User: How does a small helical binder fit a surface that mixes exposed aromatic rings, hydrophobic loop residues and charges of both signs? The target is the damage-inducible protein DinB from Gammaproteobacteria, and the design is a 67-residue minibinder.

Target: MSAKNLLHSLYQYKAWTEEELFKYLKASTAKAYPDEMAKAMYWLSHINIVDQLFIARLKGKPDEFDSVVTDQPQDLIQLEEQFSKANQWFVEYTEAITPAELADHVTFTFKDGKPGNMTKEQILAHVLSHGLQHRGSVATILPGEILQDHKDHFTTFLKR

Starting binder: MDQARAARLARWVRAMMSLARNRGDDETYRELERLYNRTHEAAARNDSNDVLEAVRQRTYELMAPYQ

This is the structural model for those sequences.
């Protein structure tokens, strides 16, 4: 299995598991936990800001963010749409990219001003690992009643 | 003091504390905890909203490396 084919499969997983996550967050049980939901929404917005920063870097375009986080209240439906849009882009990108292009270097400036230089495959791997780590932590700050049967695992995605 | 703003800011700072703990960044976590406590203390004392803006700005500075 090429690194490109593995990355494409992992981005299909990311798109699927994040879509499933938002289905649980929209369920009526979440309304009973407004403080926990507000904290989770700030954390999820951080995931999405970082995703969009790296999309801009992969495109060679400036991003639209002043910071990697935001203190602005998050709308659940708008955030879901932002995740879906980013994930559609990543799935299409990893489908089209060639194995040779994965080794291309991208230079950029991190939001703290430090220089960045990563290959495209390193960027794609970072986005996956960054999102996975944070989604796992979001699951621990939410009451179990919200995410009950949600299983955020690559093996679950492969068996579906 | 804008009590609703203070409450919103505290929730945001608490979420940022969780990000710092997730990364194992104890120093940032402790600075954020002091900011969280300062927000609650300022709200309890009915201090100036200037305290809230100082907390907000410092929190953004602390989180800047979090990519």
């Amino acid at each position: 299995m090429s690194a490109k084919n593995l990355l494409h499969s992992l981005y299909q997983y990311k798109a699927w598991t994040e879509e499933e996550l938002f289905k649980y967050l929209k369920a009526s049980t979440a309304k009973a936990y407004p403080d926990e939901m507000a904290k989770a929404m700030y954390w999820l917005s951080h995931i999405n800001i970082v995703d969009q920063l790296f999309i801009a870097r992969l495109k060679g375009k400036p991003d639209e963010f002043d910071s990697v986080v935001t203190d602005q209240p998050q709308d659940l439906i708008q955030l879901e749409e932002q995740f879906s849009k980013a994930n559609q882009w990543f799935v299409e990108y990893t489908e089209a990219i060639t194995p040779a292009e994965l080794a291309d270097h991208v230079t950029f400036t991190f939001k703290d001003g430090k220089p960045g230089n990563m290959t495209k495959e390193q960027i794609l791997a970072h986005v996956l690992s960054h999102g996975l780590q944070h989604r796992g932590s979001v699951a621990t700050i939410l009451p179990g009643e919200i995410l009950q049967d949600h299983k955020d695992h690559f093996t679950t995605f492969l068996k579906r | 003091m804008d009590q609703a703003r203070a409450a919103r800011l505290a929730r945001w700072v608490r979420a940022m504390m969780s990000l710092a703990r997730n990364r194992g960044d104890d120093e940032t976590y402790r600075e954020l905890e002091r900011l969280y406590n300062r927000t609650h203390e300022a709200a309890a004392r009915n201090d100036s909203n200037d305290v809230l803006e100082a907390v907000r700005q410092r929190t953004y500075e602390l989180m800047a490396p979090y990519q």

Model: It has to cover the nonpolar patches while giving partners to the polar groups it shields from water. The starting binder uses helix 1, helix 3 and its C-terminal loop. All structures and binding changes here are computed rather than measured, and the changes reflect how a prediction model judges each mutant's interface. Each mutant is compared with the working design, meaning the best binder so far.

User: Binder Ala64, on helix 3, rests against target Asp112. What does A64R do?

Model: The calculation is about indifferent, so alanine stays. Arginine contacts target Lys111 and Asp112 and hydrogen-bonds to the backbone of target Asp66. Immobilizing a flexible side chain may offset those gains.

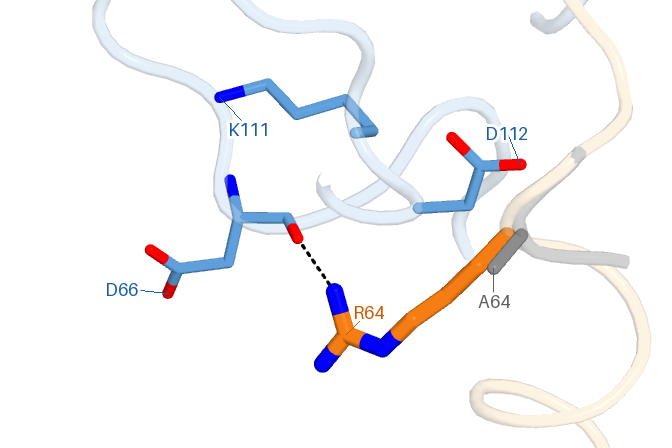
A64R beside target Asp66, Lys111 and Asp112, with the old side chain gray, the new one orange and target residues blue. The close-ups each come from a single predicted structure, whose polar contacts are dashed; the text follows the consensus of the predictions, so the two can differ.

User: On helix 3, Arg56 forms a salt bridge with target Asp71. The binder's terminal Gln67 lies against target Leu53, Val68 and Phe110 and hydrogen-bonds to Arg57. What about R56Y with Q67M?

Model: The pair is strongly disfavored by the calculation. The binder cannot be placed reliably, so its new contacts are unknown. Losing polar partners at both sites is a plausible cause.

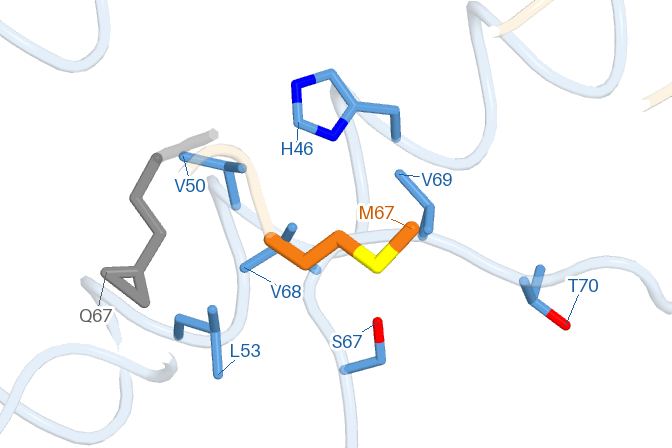
Q67M overlaid on the earlier pose, near target Val50, Leu53 and Val68.

User: And A15D, R56K and Y66M? Ala15 on helix 1 meets target Lys39 and Tyr42, Arg56 pairs with target Asp71, and Tyr66 in the binder's tail grazes target His46, Val50 and Val68.

Model: These are heavily disfavored. Asp15 loses target Tyr42, Lys56 makes no salt bridge, and binder Tyr60 loses its packing against target Asp71, although the Met66 backbone bonds to target His46. The losses probably add up.

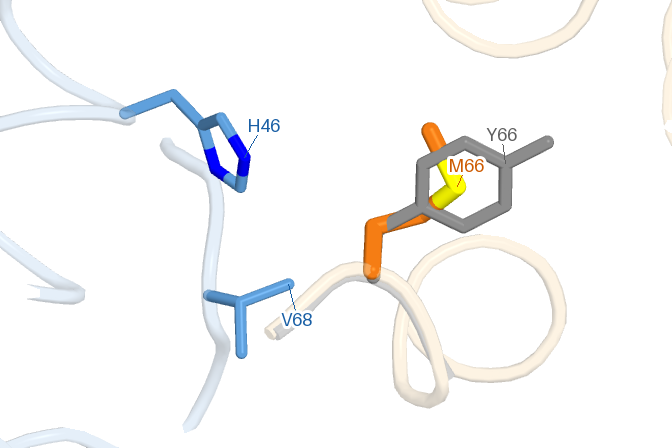
Y66M with target His46 and Val68.

User: Leu19, on helix 1, leans on target Trp43 and His46. How does L19S fare?

Model: The calculation disfavors it. Serine only brushes target Trp43 and His134, and new contacts from binder Arg11 and Ala15 do not compensate. The target's rings likely need a larger nonpolar partner.

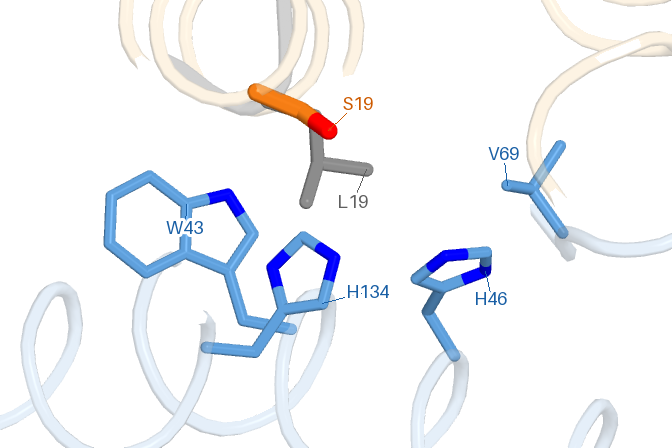
L19S among target Trp43, His46, Val69 and His134.

User: Ser18 on helix 1 touches target Trp43, and Ala64 touches target Asp112. What happens with S18R and A64I?

Model: This mutant is strongly disfavored, with no dependable bound arrangement. Either larger side chain might crowd the interface.

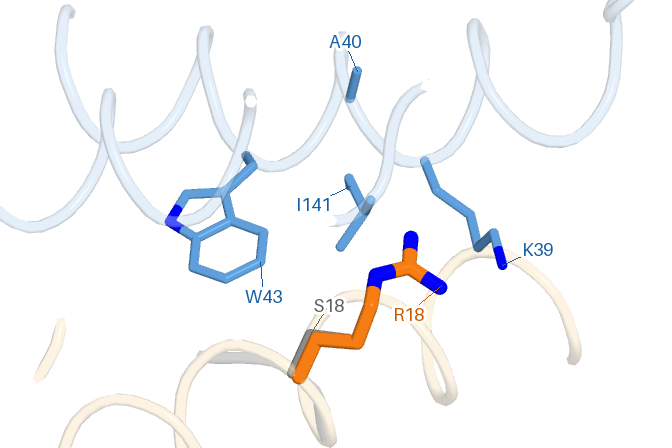
S18R overlaid on the earlier pose, near target Lys39 and Trp43.

User: Arg11 on helix 1 skims target Asp35, Ala38, Lys39 and Tyr42, while Leu19 covers target Trp43 and His46. What about R11Q with L19M?

Model: The calculation favors them, and both enter the working design. Met19 covers the same rings, and Gln11 stays peripheral, so the contacts explain little. Flexible methionine may fit better, or removing a positive charge near target Lys39 may help.

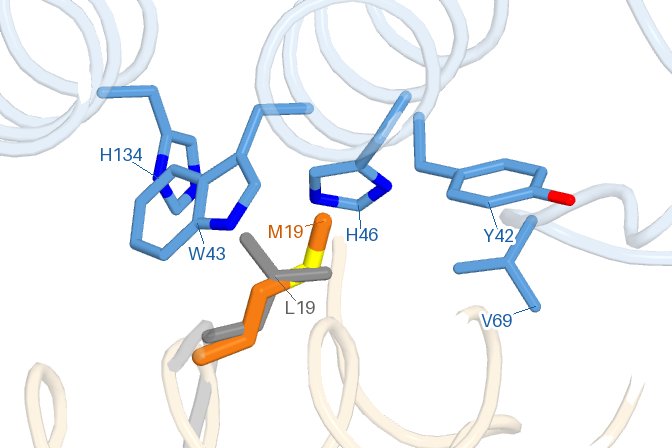
L19M with target Tyr42, Trp43 and His46.

User: Met63, on helix 3, sits against target Val69. What does M63Y do?

Model: It is sharply disfavored, and no trustworthy complex emerges. A rigid ring probably cannot fit where methionine bends against the valine.

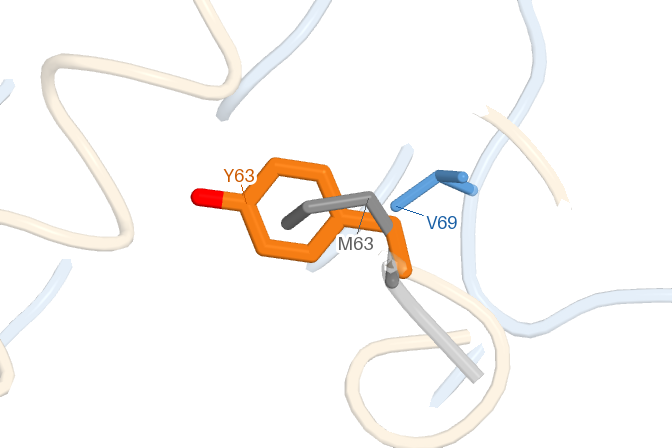
M63Y overlaid on the earlier pose beside target Val69.

User: Binder Tyr66 makes only glancing contact with target His46, Val50 and Val68. And Y66K?

Model: The calculation strongly disfavors it and leaves the binder's placement uncertain. Such light contacts do not explain this. The ring may help shape the tail, or a positive charge may be unwelcome here.

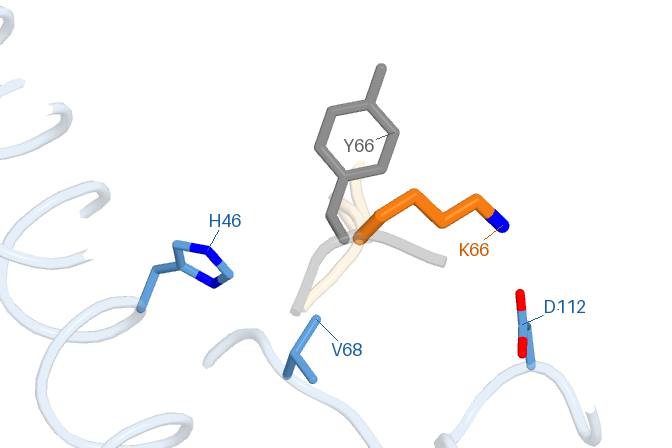
Y66K with target His46, Val68 and Asp112.

User: Binder Gln67 hydrogen-bonds to target Arg57 and lies against Val68, Phe110 and Lys111. How does Q67E fare?

Model: It is favored by the calculation and carried forward. Glutamate forms a salt bridge with target Arg57, nestles against Leu53, Val68 and Phe110, and bonds to the Lys111 backbone. Its own backbone still bonds to target His126. Since the shape hardly changes, charge pairing is the likely gain.

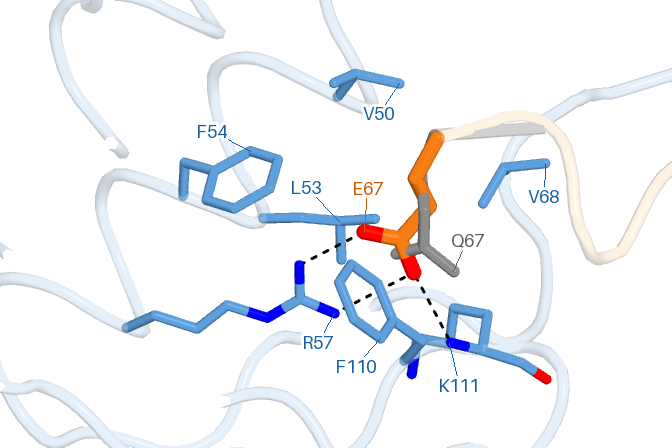
Q67E among target Leu53, Arg57, Val68, Phe110 and Lys111.

User: What about R14D, D47E and P65G? Binder Arg14 on helix 1 and Asp47 in a loop have no lasting target contact, and Pro65 in the tail rests on target Asp112.

Model: The trio is favored and joins the working design. Asp14 forms a salt bridge with target Lys39, Glu47 still has no consistent partner, and Gly65 scarcely reaches target Asp112. Turning repulsion into attraction at position 14 is a plausible reason, though glycine may also let the tail settle.

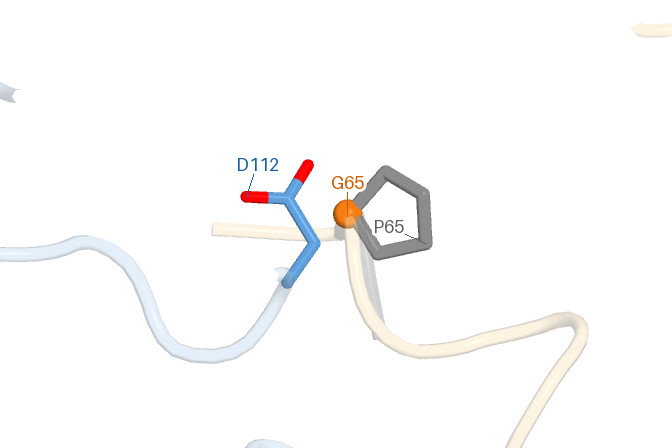
P65G beside target Asp112.

User: Arg8 on helix 1 grazes target Tyr42, and Glu67 pairs with target Arg57. What do R8W and E67Q do?

Model: The calculation disfavors them. Trp8 remains marginal, while Gln67 keeps its packing but lacks the salt bridge. That agrees with the charge at position 67 being useful.

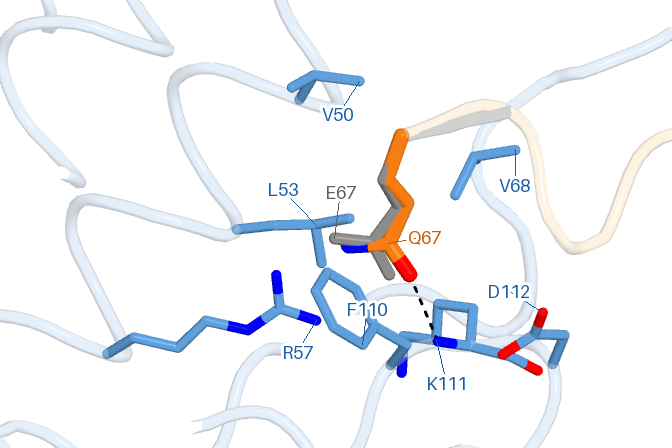
E67Q among target Leu53, Arg57, Val68 and Phe110.

User: Trp12 on helix 1 contacts target Tyr42, Thr70 and Asp71 and bonds to the Thr70 backbone. Binder Asp14 pairs with target Lys39. And W12F with D14L?

Model: This pair is disfavored. Phe12 keeps the packing and adds target Val69, but has no ring NH to donate a hydrogen bond. Leu14 loses its salt bridge, as does binder Arg56, and binder Asn22 loses its bond to target Gln133. Nonpolar contact apparently cannot replace these links.

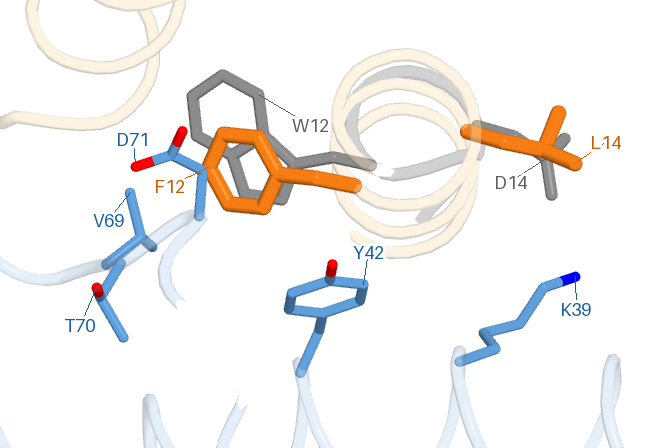
W12F and D14L with target Lys39, Tyr42, Thr70 and Asp71.

User: How about W12K, Y60W and A64Y? Trp12 bonds to target Thr70, and Ala64 meets target Asp112. Tyr60 on helix 3 lies along target Ser67, Val69 and Thr70, bonding to Asp71's backbone and side chain.

Model: Together they are strongly disfavored. Lys12 trades its hydrogen bond for a salt bridge with target Asp71, and Tyr64 adds target Lys111. Trp60 loses target Val69, Thr70 and the backbone bond, while binder Glu67 loses target Val68. A poorer fit along this target loop may outweigh the additions.

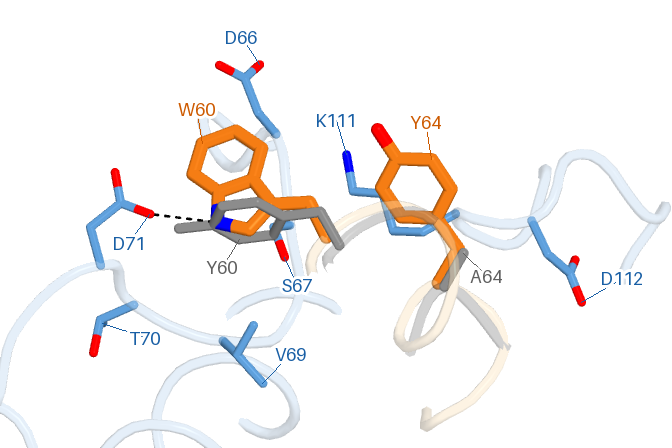
Y60W and A64Y with target Ser67, Asp71, Lys111 and Asp112.

User: Asn22 on helix 1 touches target Trp43 and hydrogen-bonds to Gln133 and Ser137. Binder Tyr66 now bonds through its backbone to target His46. What of N22M with Y66Q?

Model: The calculation heavily disfavors the mutant. Met22 contacts target Trp43, Gln133 and His134 without hydrogen bonds, while Gln66 keeps the backbone bond. The lost amide at 22, the lost ring at 66, or both could be responsible.

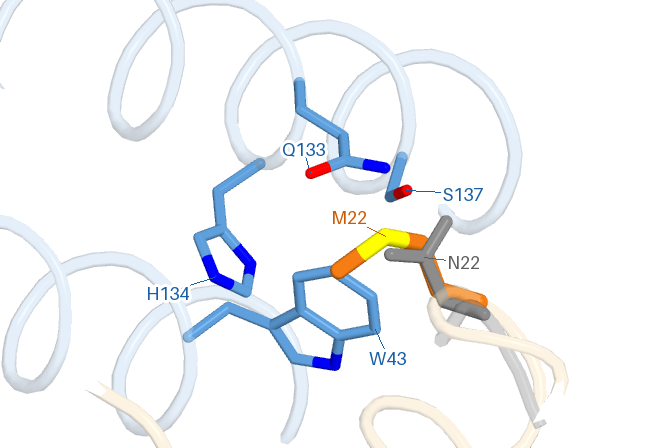
N22M among target Trp43, Gln133, His134 and Ser137.

User: And R8K, S18N and M19R? Arg8 skims target Tyr42, Ser18 now hydrogen-bonds to target Trp43, and Met19 covers target Trp43 and His46.

Model: They are strongly disfavored. Lys8 stays peripheral, Asn18 loses the hydrogen bond, and binder Asn22 loses its bond to target Gln133. Arg19 reaches the backbone of target Tyr42, but burying its charge among target Trp43, His46 and His134 may be costly.

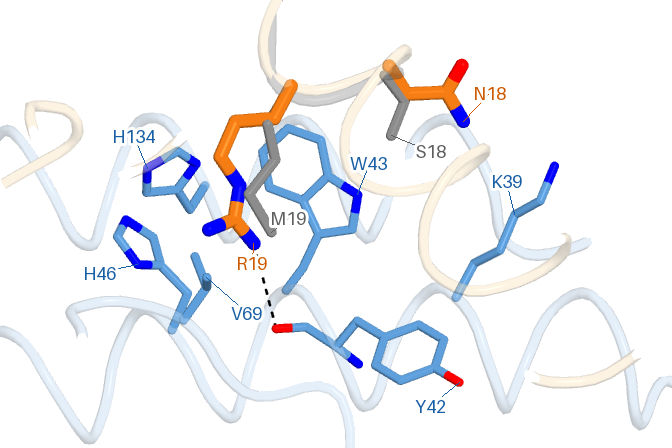
M19R and S18N with target Tyr42, Trp43, His46 and His134.

User: What about S18Y, N22I and Y66L? Ser18 bonds to target Trp43, Asn22 to target Gln133 and Ser137, and the Tyr66 backbone to target His46.

Model: The calculation disfavors these by a wide margin. Tyr18 and Ile22 keep their neighbors but lose their hydrogen bonds, while Leu66 retains the backbone bond. Unpartnered polar groups on the target may be the cost, along with the missing ring at 66.

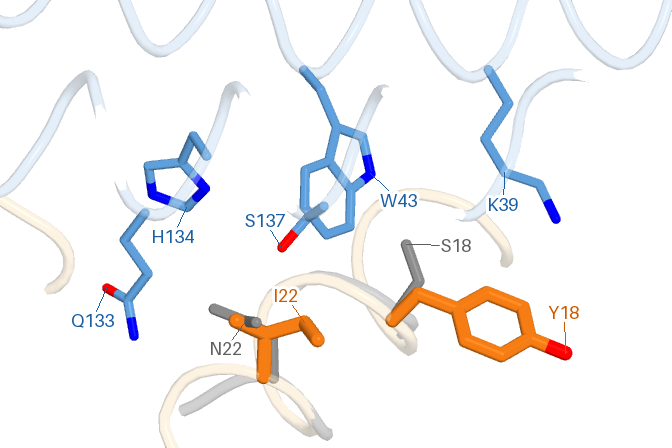
N22I and S18Y with target Trp43, Gln133 and Ser137.

User: Binder Arg8 brushes target Tyr42, and Ala64 rests on target Asp112. How do R8S and A64E fare?

Model: They are neither favored nor disfavored, and the working design stands. Both new residues keep the same contacts. Position 64 accepts either charge, which suggests it is partly exposed to water.

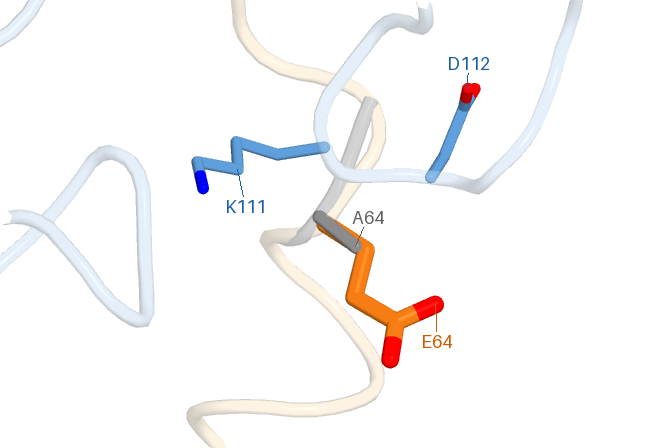
A64E beside target Lys111 and Asp112.

User: What do D14P, A15G and A64M do? The old residues meet target Lys39, Tyr42 and Asp112, respectively.

Model: This combination is strongly disfavored. Pro14 loses the salt bridge and Gly15 only grazes target Trp43, though Met64 adds target Ser67 and Lys111. Binder Ser18 loses its hydrogen bond and Arg56 its salt bridge. Adjacent proline and glycine probably destabilize helix 1.

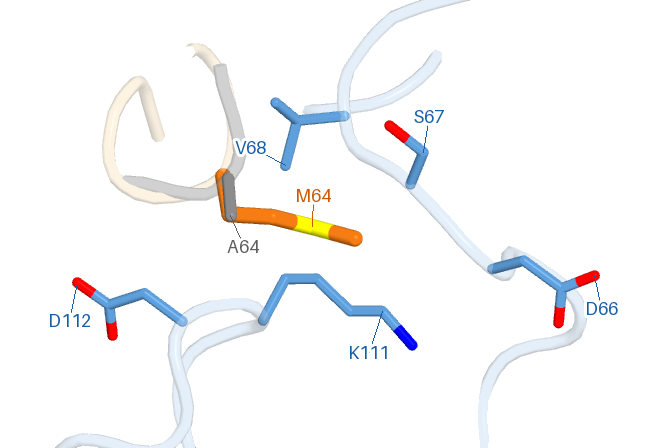
A64M with target Ser67, Lys111 and Asp112.

User: Binder Tyr60 bonds to target Asp71, Gly65 hardly reaches target Asp112, and Glu67 pairs with target Arg57. What about Y60L, G65H and E67L?

Model: The calculation strongly disfavors them. Leu60 merely skims target Ser67 and Val69, and His65 rests on target Asp112. Leu67 finds nonpolar neighbors but loses the links to target Arg57 and Lys111. Positions 60 and 67 likely need their polar tips as well as their bulk.

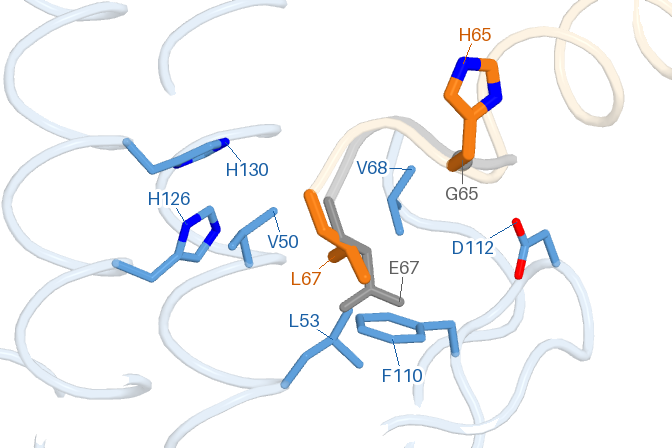
E67L and G65H with target Val50, Val68, Phe110 and Asp112.

User: Which design comes out best, and what does this target want?

Model: The best carries R11Q, R14D, L19M, D47E, P65G and Q67E. It is strongly favored over the start, and its interface is predicted with confidence.

Final binder: MDQARAARLAQWVDAMMSMARNRGDDETYRELERLYNRTHEAAARNESNDVLEAVRQRTYELMAGYE

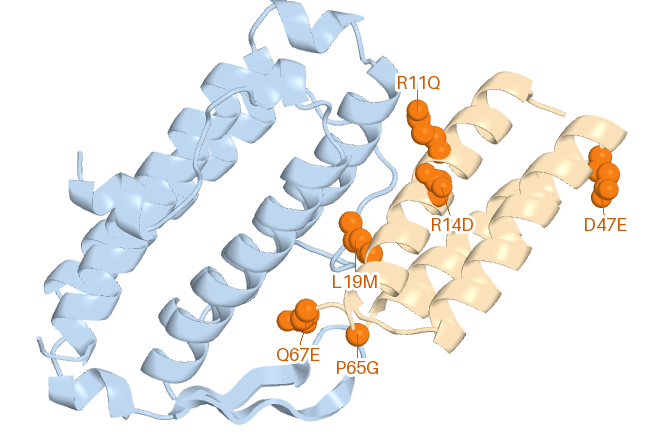
The final complex, with the target pale blue, the binder pale orange and side chains that differ from the start as orange spheres.

On binder helix 1, the predictions favor a sizable nonpolar residue such as Met19 against target Trp43 and His46, flanked by the small hydrogen-bonding Ser18 and Asn22 of the binder. They also favor Trp12 bonding to target Thr70, Ala15 against target Tyr42, and Asp14 opposite target Lys39.

On helix 3, they favor Arg56 and Tyr60 holding target Asp71, and flexible Met63 against target Val69. In the binder's tail, they favor keeping Tyr66 and pairing Glu67 with target Arg57. Binder positions 8 and 64 appear more tolerant.

Single mutations argue against serine at 19, tyrosine at 63 and lysine at 66, and for glutamate at 67. The other preferences come from combined mutations and are less certain. Those predictions favor avoiding helix breakers in helix 1, a charge at 19, and nonpolar replacements for side chains that make hydrogen bonds or salt bridges.